The target is a glycoside hydrolase family 15 protein from Brevibacillus.

Target sequence: MPKSPGKKREATQQGETIRQFICEHGTANGRLIKSVGDHSVDASLLWLALPYGIVDVADPLMIRTVQAIEEELRAGYGVHRYPTDTYYGGGQWLLLFAWLGWYYVKTGRREEAEKIAAWMVSQRQASGLPEQVQEHLLSPTHYEMWVERAGHPAVPLLWSHAMFLVLAAELGIRY

Starting minibinder sequence: RTLAEDQALANKALEVSKEGLLVFIEKTKKEGKKPTSQAYFDFIPDYLQNNLSEEDIQLIYDHIN

Predicted structure:
Amino acid sequence: MPKSPGKKREATQQGETIRQFICEHGTANGRLIKSVGDHSVDASLLWLALPYGIVDVADPLMIRTVQAIEEELRAGYGVHRYPTDTYYGGGQWLLLFAWLGWYYVKTGRREEAEKIAAWMVSQRQASGLPEQVQEHLLSPTHYEMWVERAGHPAVPLLWSHAMFLVLAAELGIRY
Amino acid sequence: RTLAEDQALANKALEVSKEGLLVFIEKTKKEGKKPTSQAYFDFIPDYLQNNLSEEDIQLIYDHIN
Repeated sequence: MPKSPGKKREATQQGETIRQFICEHGTANGRLIKSVGDHSVDASLLWLALPYGIVDVADPLMIRTVQAIEEELRAGYGVHRYPTDTYYGGGQWLLLFAWLGWYYVKTGRREEAEKIAAWMVSQRQASGLPEQVQEHLLSPTHYEMWVERAGHPAVPLLWSHAMFLVLAAELGIRY
Repeated sequence: RTLAEDQALANKALEVSKEGLLVFIEKTKKEGKKPTSQAYFDFIPDYLQNNLSEEDIQLIYDHIN
């Protein structure tokens, strides 16, 4: 059997793999950006803080990134992926909102996290939590085009449920 | 179930997601493509479905129903 590198080597390779992913994103103006070629904010950048902690939750880079998510991607009671999202009209993604709620728990903003969890429960459909909701669409004309091409957005989405479960567990609340 | 059981299930789903990120990056590099957040988001739903047991998937869906 081929021998894997030791634990030290495995951790180093995981770190290098994750750092390569960060290099594809980059930074500008004191915050993380979607990619080197696109300085817009992307709600998925939260992954770099939780769970991996590559950028600490309290690091100014992450704090400024979250502020940009709050300012540019929050609408009503949800969050968009990024500003130019046209996928299914540019809806609001439950899993990313749960991720933001997780960040809020980790940074002492528990009440905001609880409101997120309650809102996600209120969005439950007969079969479960959807991928996205079509409130405050960024690009409404693209919704019908996507439905014609690919059918309706996913419901339920396992990832929405998984991230909600993570948020609920972090809050110490059962739903 | 109990809060502890919910925490364990959440951790299991999270660990699978972490593994999925590494798999996605390695696969994308082997294909000669750049790993982007959008491509990861397109990849991970199927990865979760295929790498959690049917029982765990059902429990994940049931936590709020």

All structures and binding outcomes described here are computed; none is measured.

The first variant is L3N+A13R+Q38L. In the binder, Leu3 rests against target Gly172, Ala13 grazes target Ala162, and Gln38 hydrogen-bonds to target Arg81. The model says this combination greatly weakens the interface. The variant cannot be placed reliably, so its contacts are unknown. The starting design remains the parent, the best design so far and the basis for further replacements.

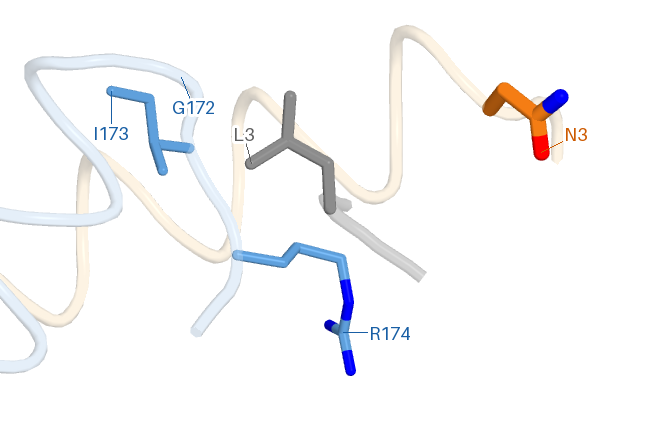
L3N overlaid on the parent's pose near target Gly172, Ile173 and Arg174, with the old side chain gray, the new one orange and target residues blue. The close-ups each come from a single predicted structure, whose polar contacts are dashed; the text counts only contacts that most of the models share.

In L14A+K29P+F41Y, the replaced residues are Leu14, which touches target Trp102; Lys29, which has no steady partner; and Phe41, which meets target Ser44, Leu95, Leu96 and Trp159. In this model, the binder appears much worse at binding. The pose shifts, Ala14 makes only glancing contact, and Tyr41 hydrogen-bonds to target Asp42 but loses Leu95. Proline may also disturb the first helix, so no single cause stands out.

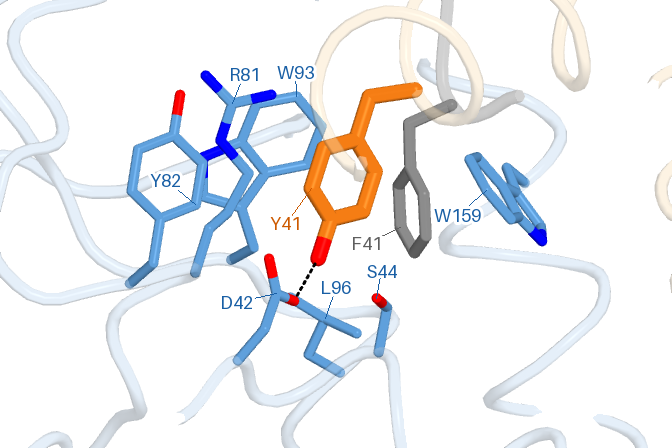
F41Y with target Asp42, Arg81, Trp93, Leu96 and Trp159.

P35I replaces a loop proline lying against target Phe21. Taken on its own, it is predicted to favor binding. Ile35 keeps that contact, and nearby binder Ser37 gains a hydrogen bond to target Asp42. Releasing proline's backbone constraint may let the loop settle better. This variant becomes the parent.

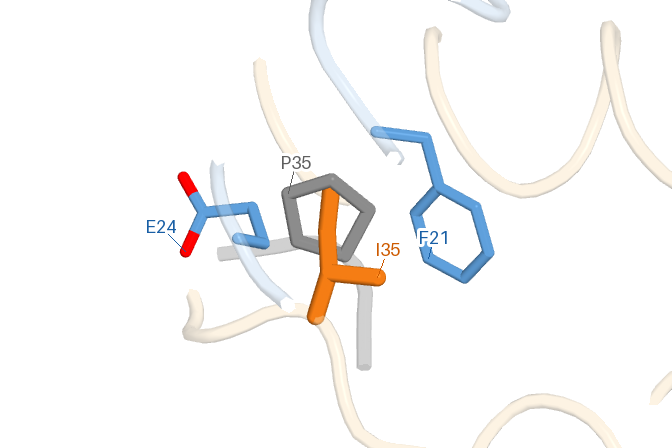
P35I beside target Phe21 and Glu24.

I44L alters a residue of the second helix that touches target Trp159. Should it be made, recognition of the target is expected to deteriorate. Leu44 still meets Trp159, but binder Leu22 loses target Gln14 and Thr17. The different branching may nudge the helices, although the local contacts offer no clear explanation.

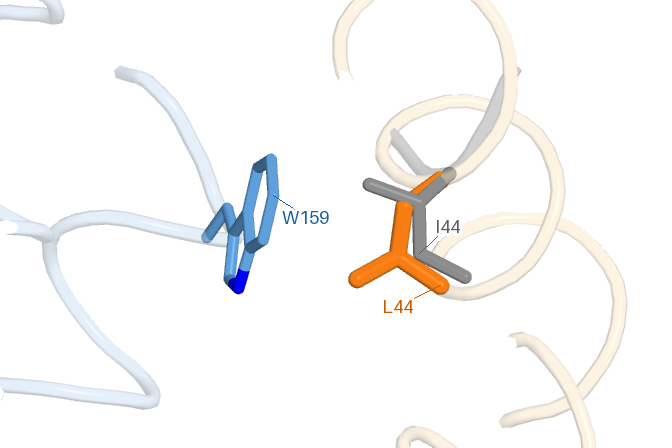
I44L beside target Trp159.

K18H+Y40M+H63W changes Lys18, which contacts target Pro51 and Tyr52; Tyr40, which contacts target Trp47 and Trp159; and His63, which contacts target Phe164 and Leu165. Relative to the parent, this variant is predicted to bind worse. His18 and Trp63 reach additional target residues, but Met40 only brushes its neighbors, and binder Leu3, Asp6 and Ala10 lose contacts. These losses may outweigh the gains.

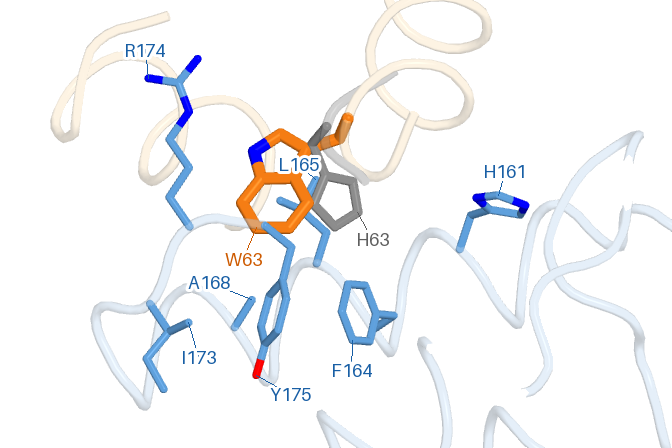
H63W with target Phe164, Leu165, Ala168, Arg174 and Tyr175.

K18R keeps the positive charge of the lysine lying against target Pro51 and Tyr52. The model says it greatly weakens the interface. Arg18 holds Tyr52 but loses Pro51, and binder Pro45 loses target Leu157. Lysine's slender chain may fit here better than arginine's broad, flat tip.

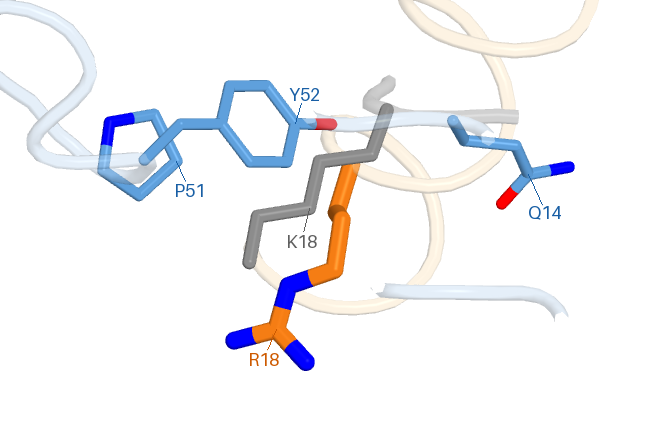
K18R near target Gln14, Pro51 and Tyr52.

Y61D removes a ring that touches target Pro156, Leu158 and His161. In this model, the binder appears no better or worse at binding. Asp61 gives up Pro156 and Leu158 but hydrogen-bonds to His161, which binder Ile64 now also touches. These gains may offset the lost packing. The parent is retained.

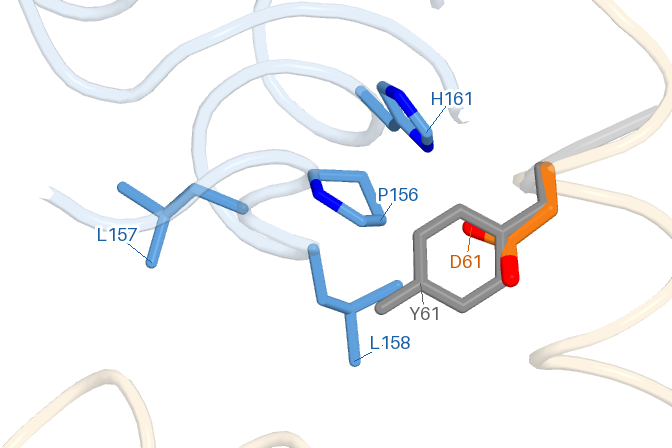
Y61D with target Pro156, Leu158 and His161.

K18L+K29H+F41W replaces Lys18, beside target Pro51 and Tyr52; Lys29, which skims target Gln20; and Phe41, whose pocket in this parent includes target Arg81 and Trp93. Taken together, the replacements are predicted to disfavor binding strongly. Leu18 and Trp41 keep their predecessors' partners, but binder Ile25 and Ile35 lose target Phe21. The larger ring may displace the binder, though this variant cannot isolate that effect.

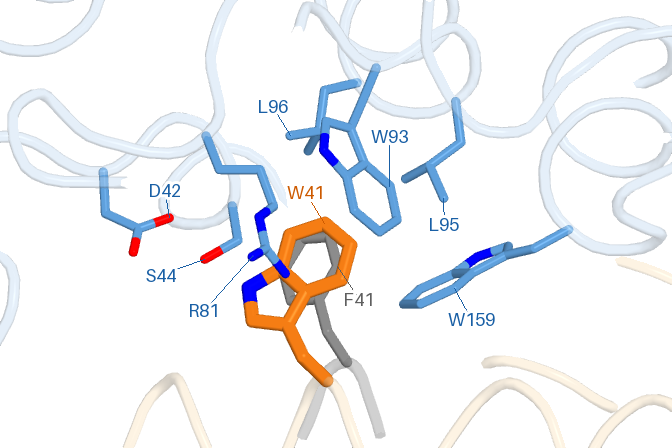
F41W among target Arg81, Trp93, Leu95, Leu96 and Trp159.

S37D+I44P+H63F changes Ser37, which hydrogen-bonds to target Lys34 and Asp42; Ile44, against target Trp159; and His63, against target Phe164 and Leu165. With these replacements, predicted recognition deteriorates sharply. No dependable binding arrangement emerges. Asp37 could repel target Asp42, and Pro44 could break the second helix.

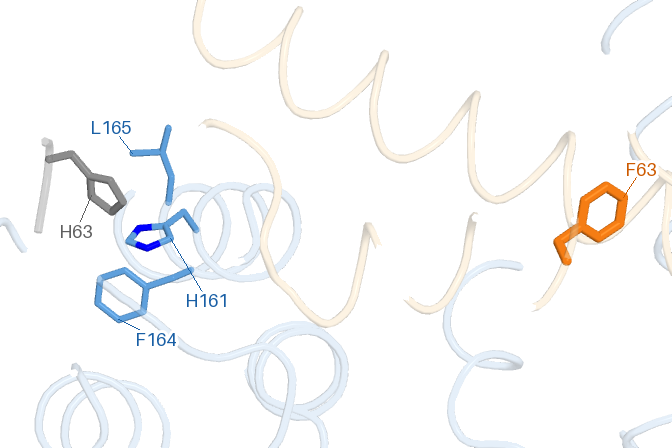
H63F overlaid on the parent's pose near target His161, Phe164 and Leu165.

D6Q+A10L+F41I alters Asp6, which forms a salt bridge with target Arg174; Ala10, against target Leu165 and Val166; and Phe41, in its pocket. Compared with the parent, this variant is expected to bind far worse. Its position on the target is uncertain. Loss of the charge pair, crowding at position 10 and removal of the ring are all plausible causes.

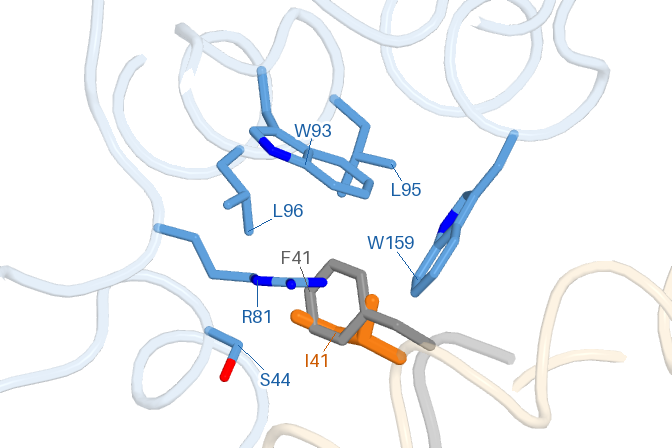
F41I with target Trp93, Leu95, Leu96 and Trp159.

F41W alone enlarges the ring that meets target Ser44, Arg81, Trp93, Leu95, Leu96 and Trp159. The model says it greatly weakens the interface. Trp41 keeps all but Ser44, while binder Ser37 loses its hydrogen bond to target Asp42. The pocket seems too tight to accept tryptophan without disturbing its surroundings.

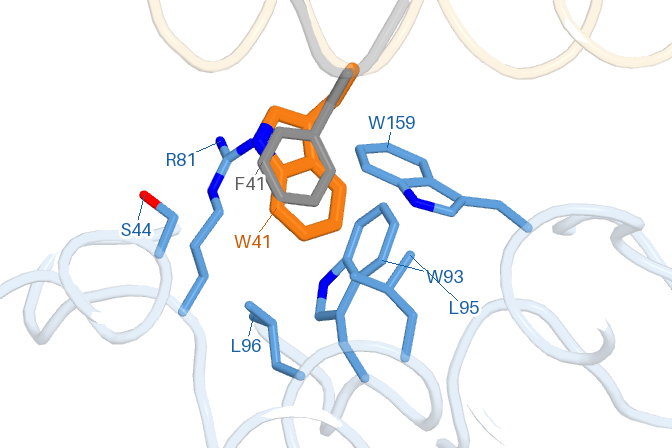
F41W with target Ser44, Arg81, Trp93, Leu95, Leu96 and Trp159.

P45W replaces a compact residue touching target Leu157 and Trp159. In this model, it leaves the binder much worse at binding. Trp45 additionally reaches target Trp93 and Glu131, but binder Ser37 trades target Asp42 for Trp47, and binder Leu22 loses target Gln14 and Thr17. The bulky ring probably levers the binder out of its preferred seat.

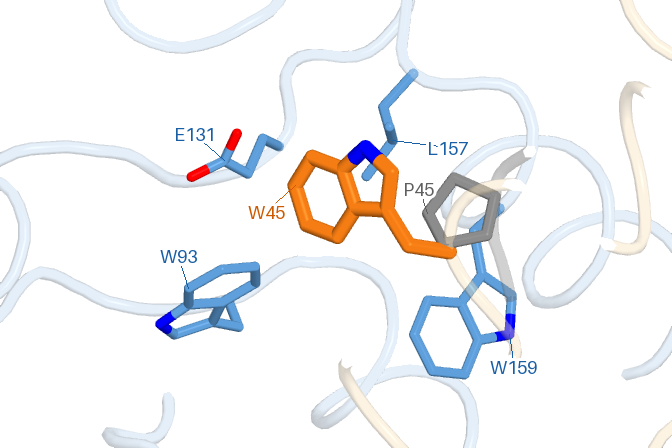
P45W with target Trp93, Glu131, Leu157 and Trp159.

H63F changes only the histidine against target Phe164 and Leu165. By itself, it appears binding-neutral in the prediction. Phe63 adds target Ala168 and Tyr175, while binder Asp6 loses Leu165, perhaps an even exchange. This points toward the other replacements as the trouble in S37D+I44P+H63F. The parent stays the same.

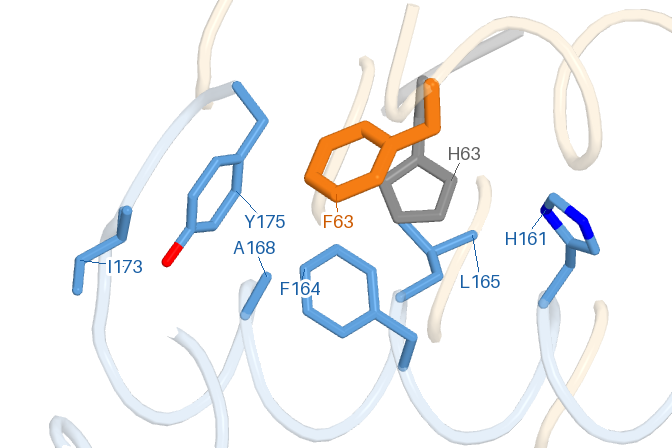
H63F with target Phe164, Leu165, Ala168 and Tyr175.

A10H+L21Q+E26I replaces Ala10, against target Leu165 and Val166; Leu21, against target Trp47 and Tyr52; and Glu26, only just in reach of target Thr17. Should these changes be made, recognition is expected to deteriorate severely. The model finds no reliable placement. Histidine may crowd position 10, and polar glutamine may suit the aromatic patch less well than leucine.

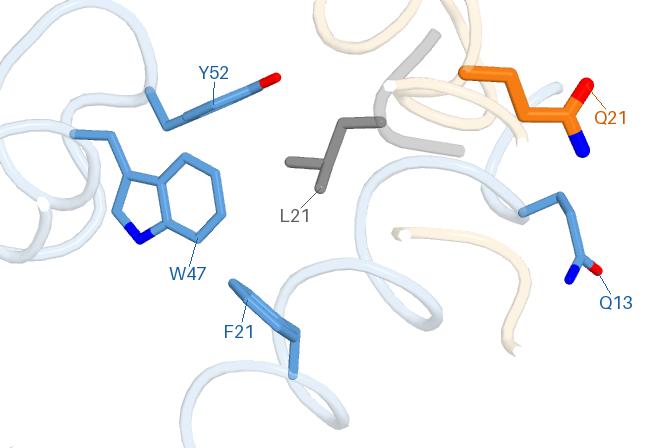
L21Q overlaid on the parent's pose near target Phe21, Trp47 and Tyr52.

D6N+Q7R+I44M changes Asp6, which touches target Leu165 and pairs with Arg174; Gln7, against target Ala169; and Ile44, against target Trp159. Relative to the parent, this variant is predicted to bind better. Asn6 gives up the salt bridge, Arg7 hydrogen-bonds to the backbone of Ala169, and Met44 stays on Trp159. Binder Leu3 and Leu14 gain target Ile173 and Pro51, respectively. The new hydrogen bond or methionine's flexibility may help, but their contributions cannot be separated. This variant becomes the parent.

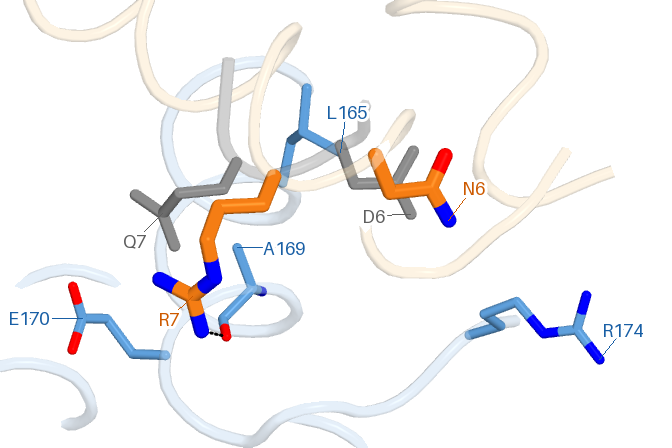
D6N+Q7R near target Leu165, Ala169, Glu170 and Arg174.

F41E puts an acid in place of the ring contacting target Arg81, Trp93, Leu95, Leu96 and Trp159. The model says it weakens the interface. Glu41 forms a salt bridge with Arg81 and still touches Trp159, but loses the other hydrophobic partners and approaches negatively charged target Asp42. The charge pair apparently cannot repay these costs.

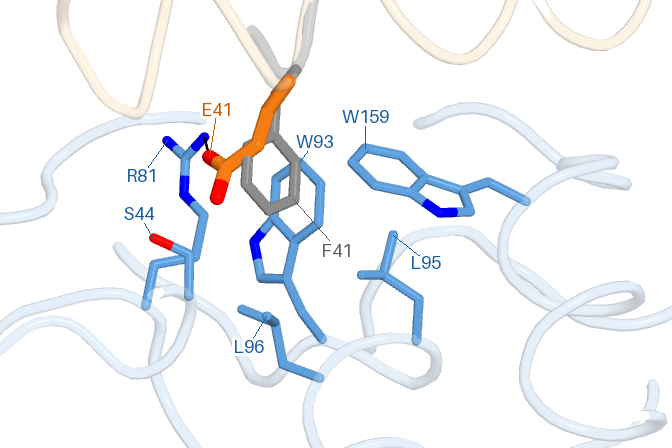
F41E with target Arg81, Trp93, Leu95, Leu96 and Trp159.

A13Y+S37L+F41L replaces Ala13, which grazes target Ala162; Ser37, which bonds to target Asp42 and touches Tyr82; and the pocket residue Phe41. In this model, the binder appears worse at binding. Tyr13 makes broad contact, including a hydrogen bond to target Trp159. However, the Leu37 side chain cannot hydrogen-bond, and Leu41 loses target Trp93, Leu95 and Leu96. An underfilled pocket is one likely contributor.

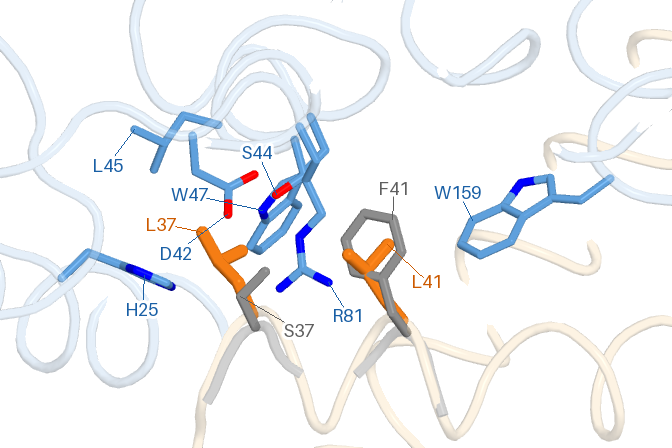
F41L+S37L, with the parent overlaid on the new pose, near target Asp42, Ser44, Arg81 and Trp159.

L14K replaces the leucine against target Pro51 and Trp102. Taken alone, it is predicted to be binding-neutral. Lys14 loses Pro51 but keeps Trp102, touches target Val166 and forms a salt bridge with target Glu170. Its hydrocarbon stem and charged tip together seem to compensate for leucine. It is not carried forward.

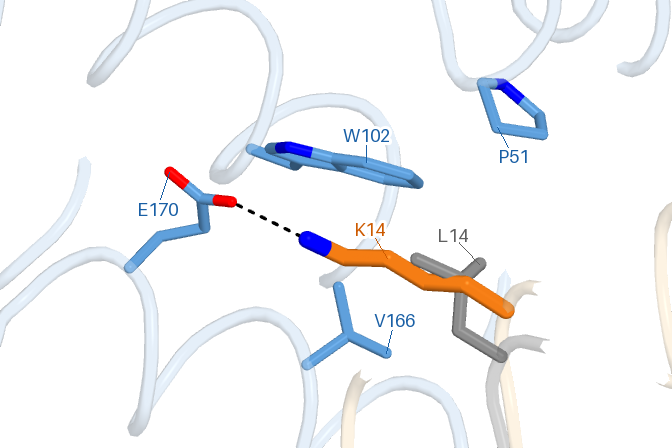
L14K with target Pro51, Trp102, Val166 and Glu170.

The best design overall carries D6N+Q7R+P35I+I44M. It is predicted to bind better than the starting design, and its interface is modelled with confidence.

Final sequence: RTLAENRALANKALEVSKEGLLVFIEKTKKEGKKITSQAYFDFMPDYLQNNLSEEDIQLIYDHIN

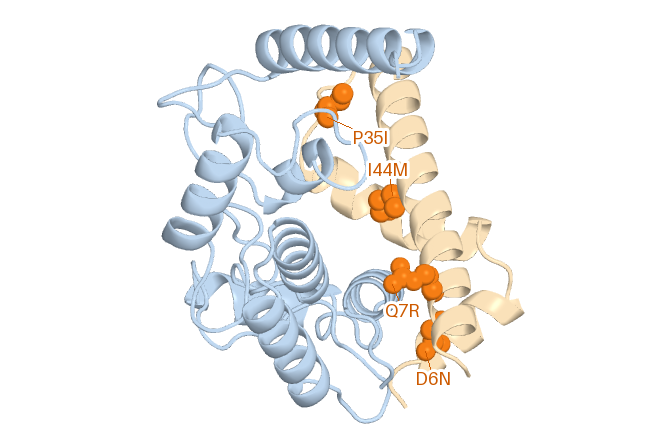
The final complex, with the target pale blue, the binder pale orange and side chains that differ from the start as orange spheres.

For this target, the predictions favor a closely fitted hydrophobic core on the binder's second helix. Position 41 does best with phenylalanine, among target Trp93, Leu95, Leu96 and Trp159; tryptophan and glutamate each lower predicted binding. Target Trp159 also meets binder Tyr40, Met44, Pro45 and Leu48, and the model disfavors leucine at 44 and tryptophan at 45. Beside this core, it favors isoleucine over proline at 35, and the best design retains hydrogen bonds from Ser37 and Gln38 to target Asp42 and Arg81.

On the first helix, the predictions favor lysine over arginine at 18, against target Pro51 and Tyr52. A small Ala10, a hydrophobic Leu21 and an Arg7 that reaches the target backbone belong to the best design, though none is tested alone. The third helix covers target Leu158, His161 and Phe164 with largely hydrophobic side chains. The model allows latitude at 14 (leucine or lysine), 61 (tyrosine or aspartate) and 63 (histidine or phenylalanine). It argues chiefly against extra bulk in the core, and against gaining a salt bridge at the expense of the packing around Phe41.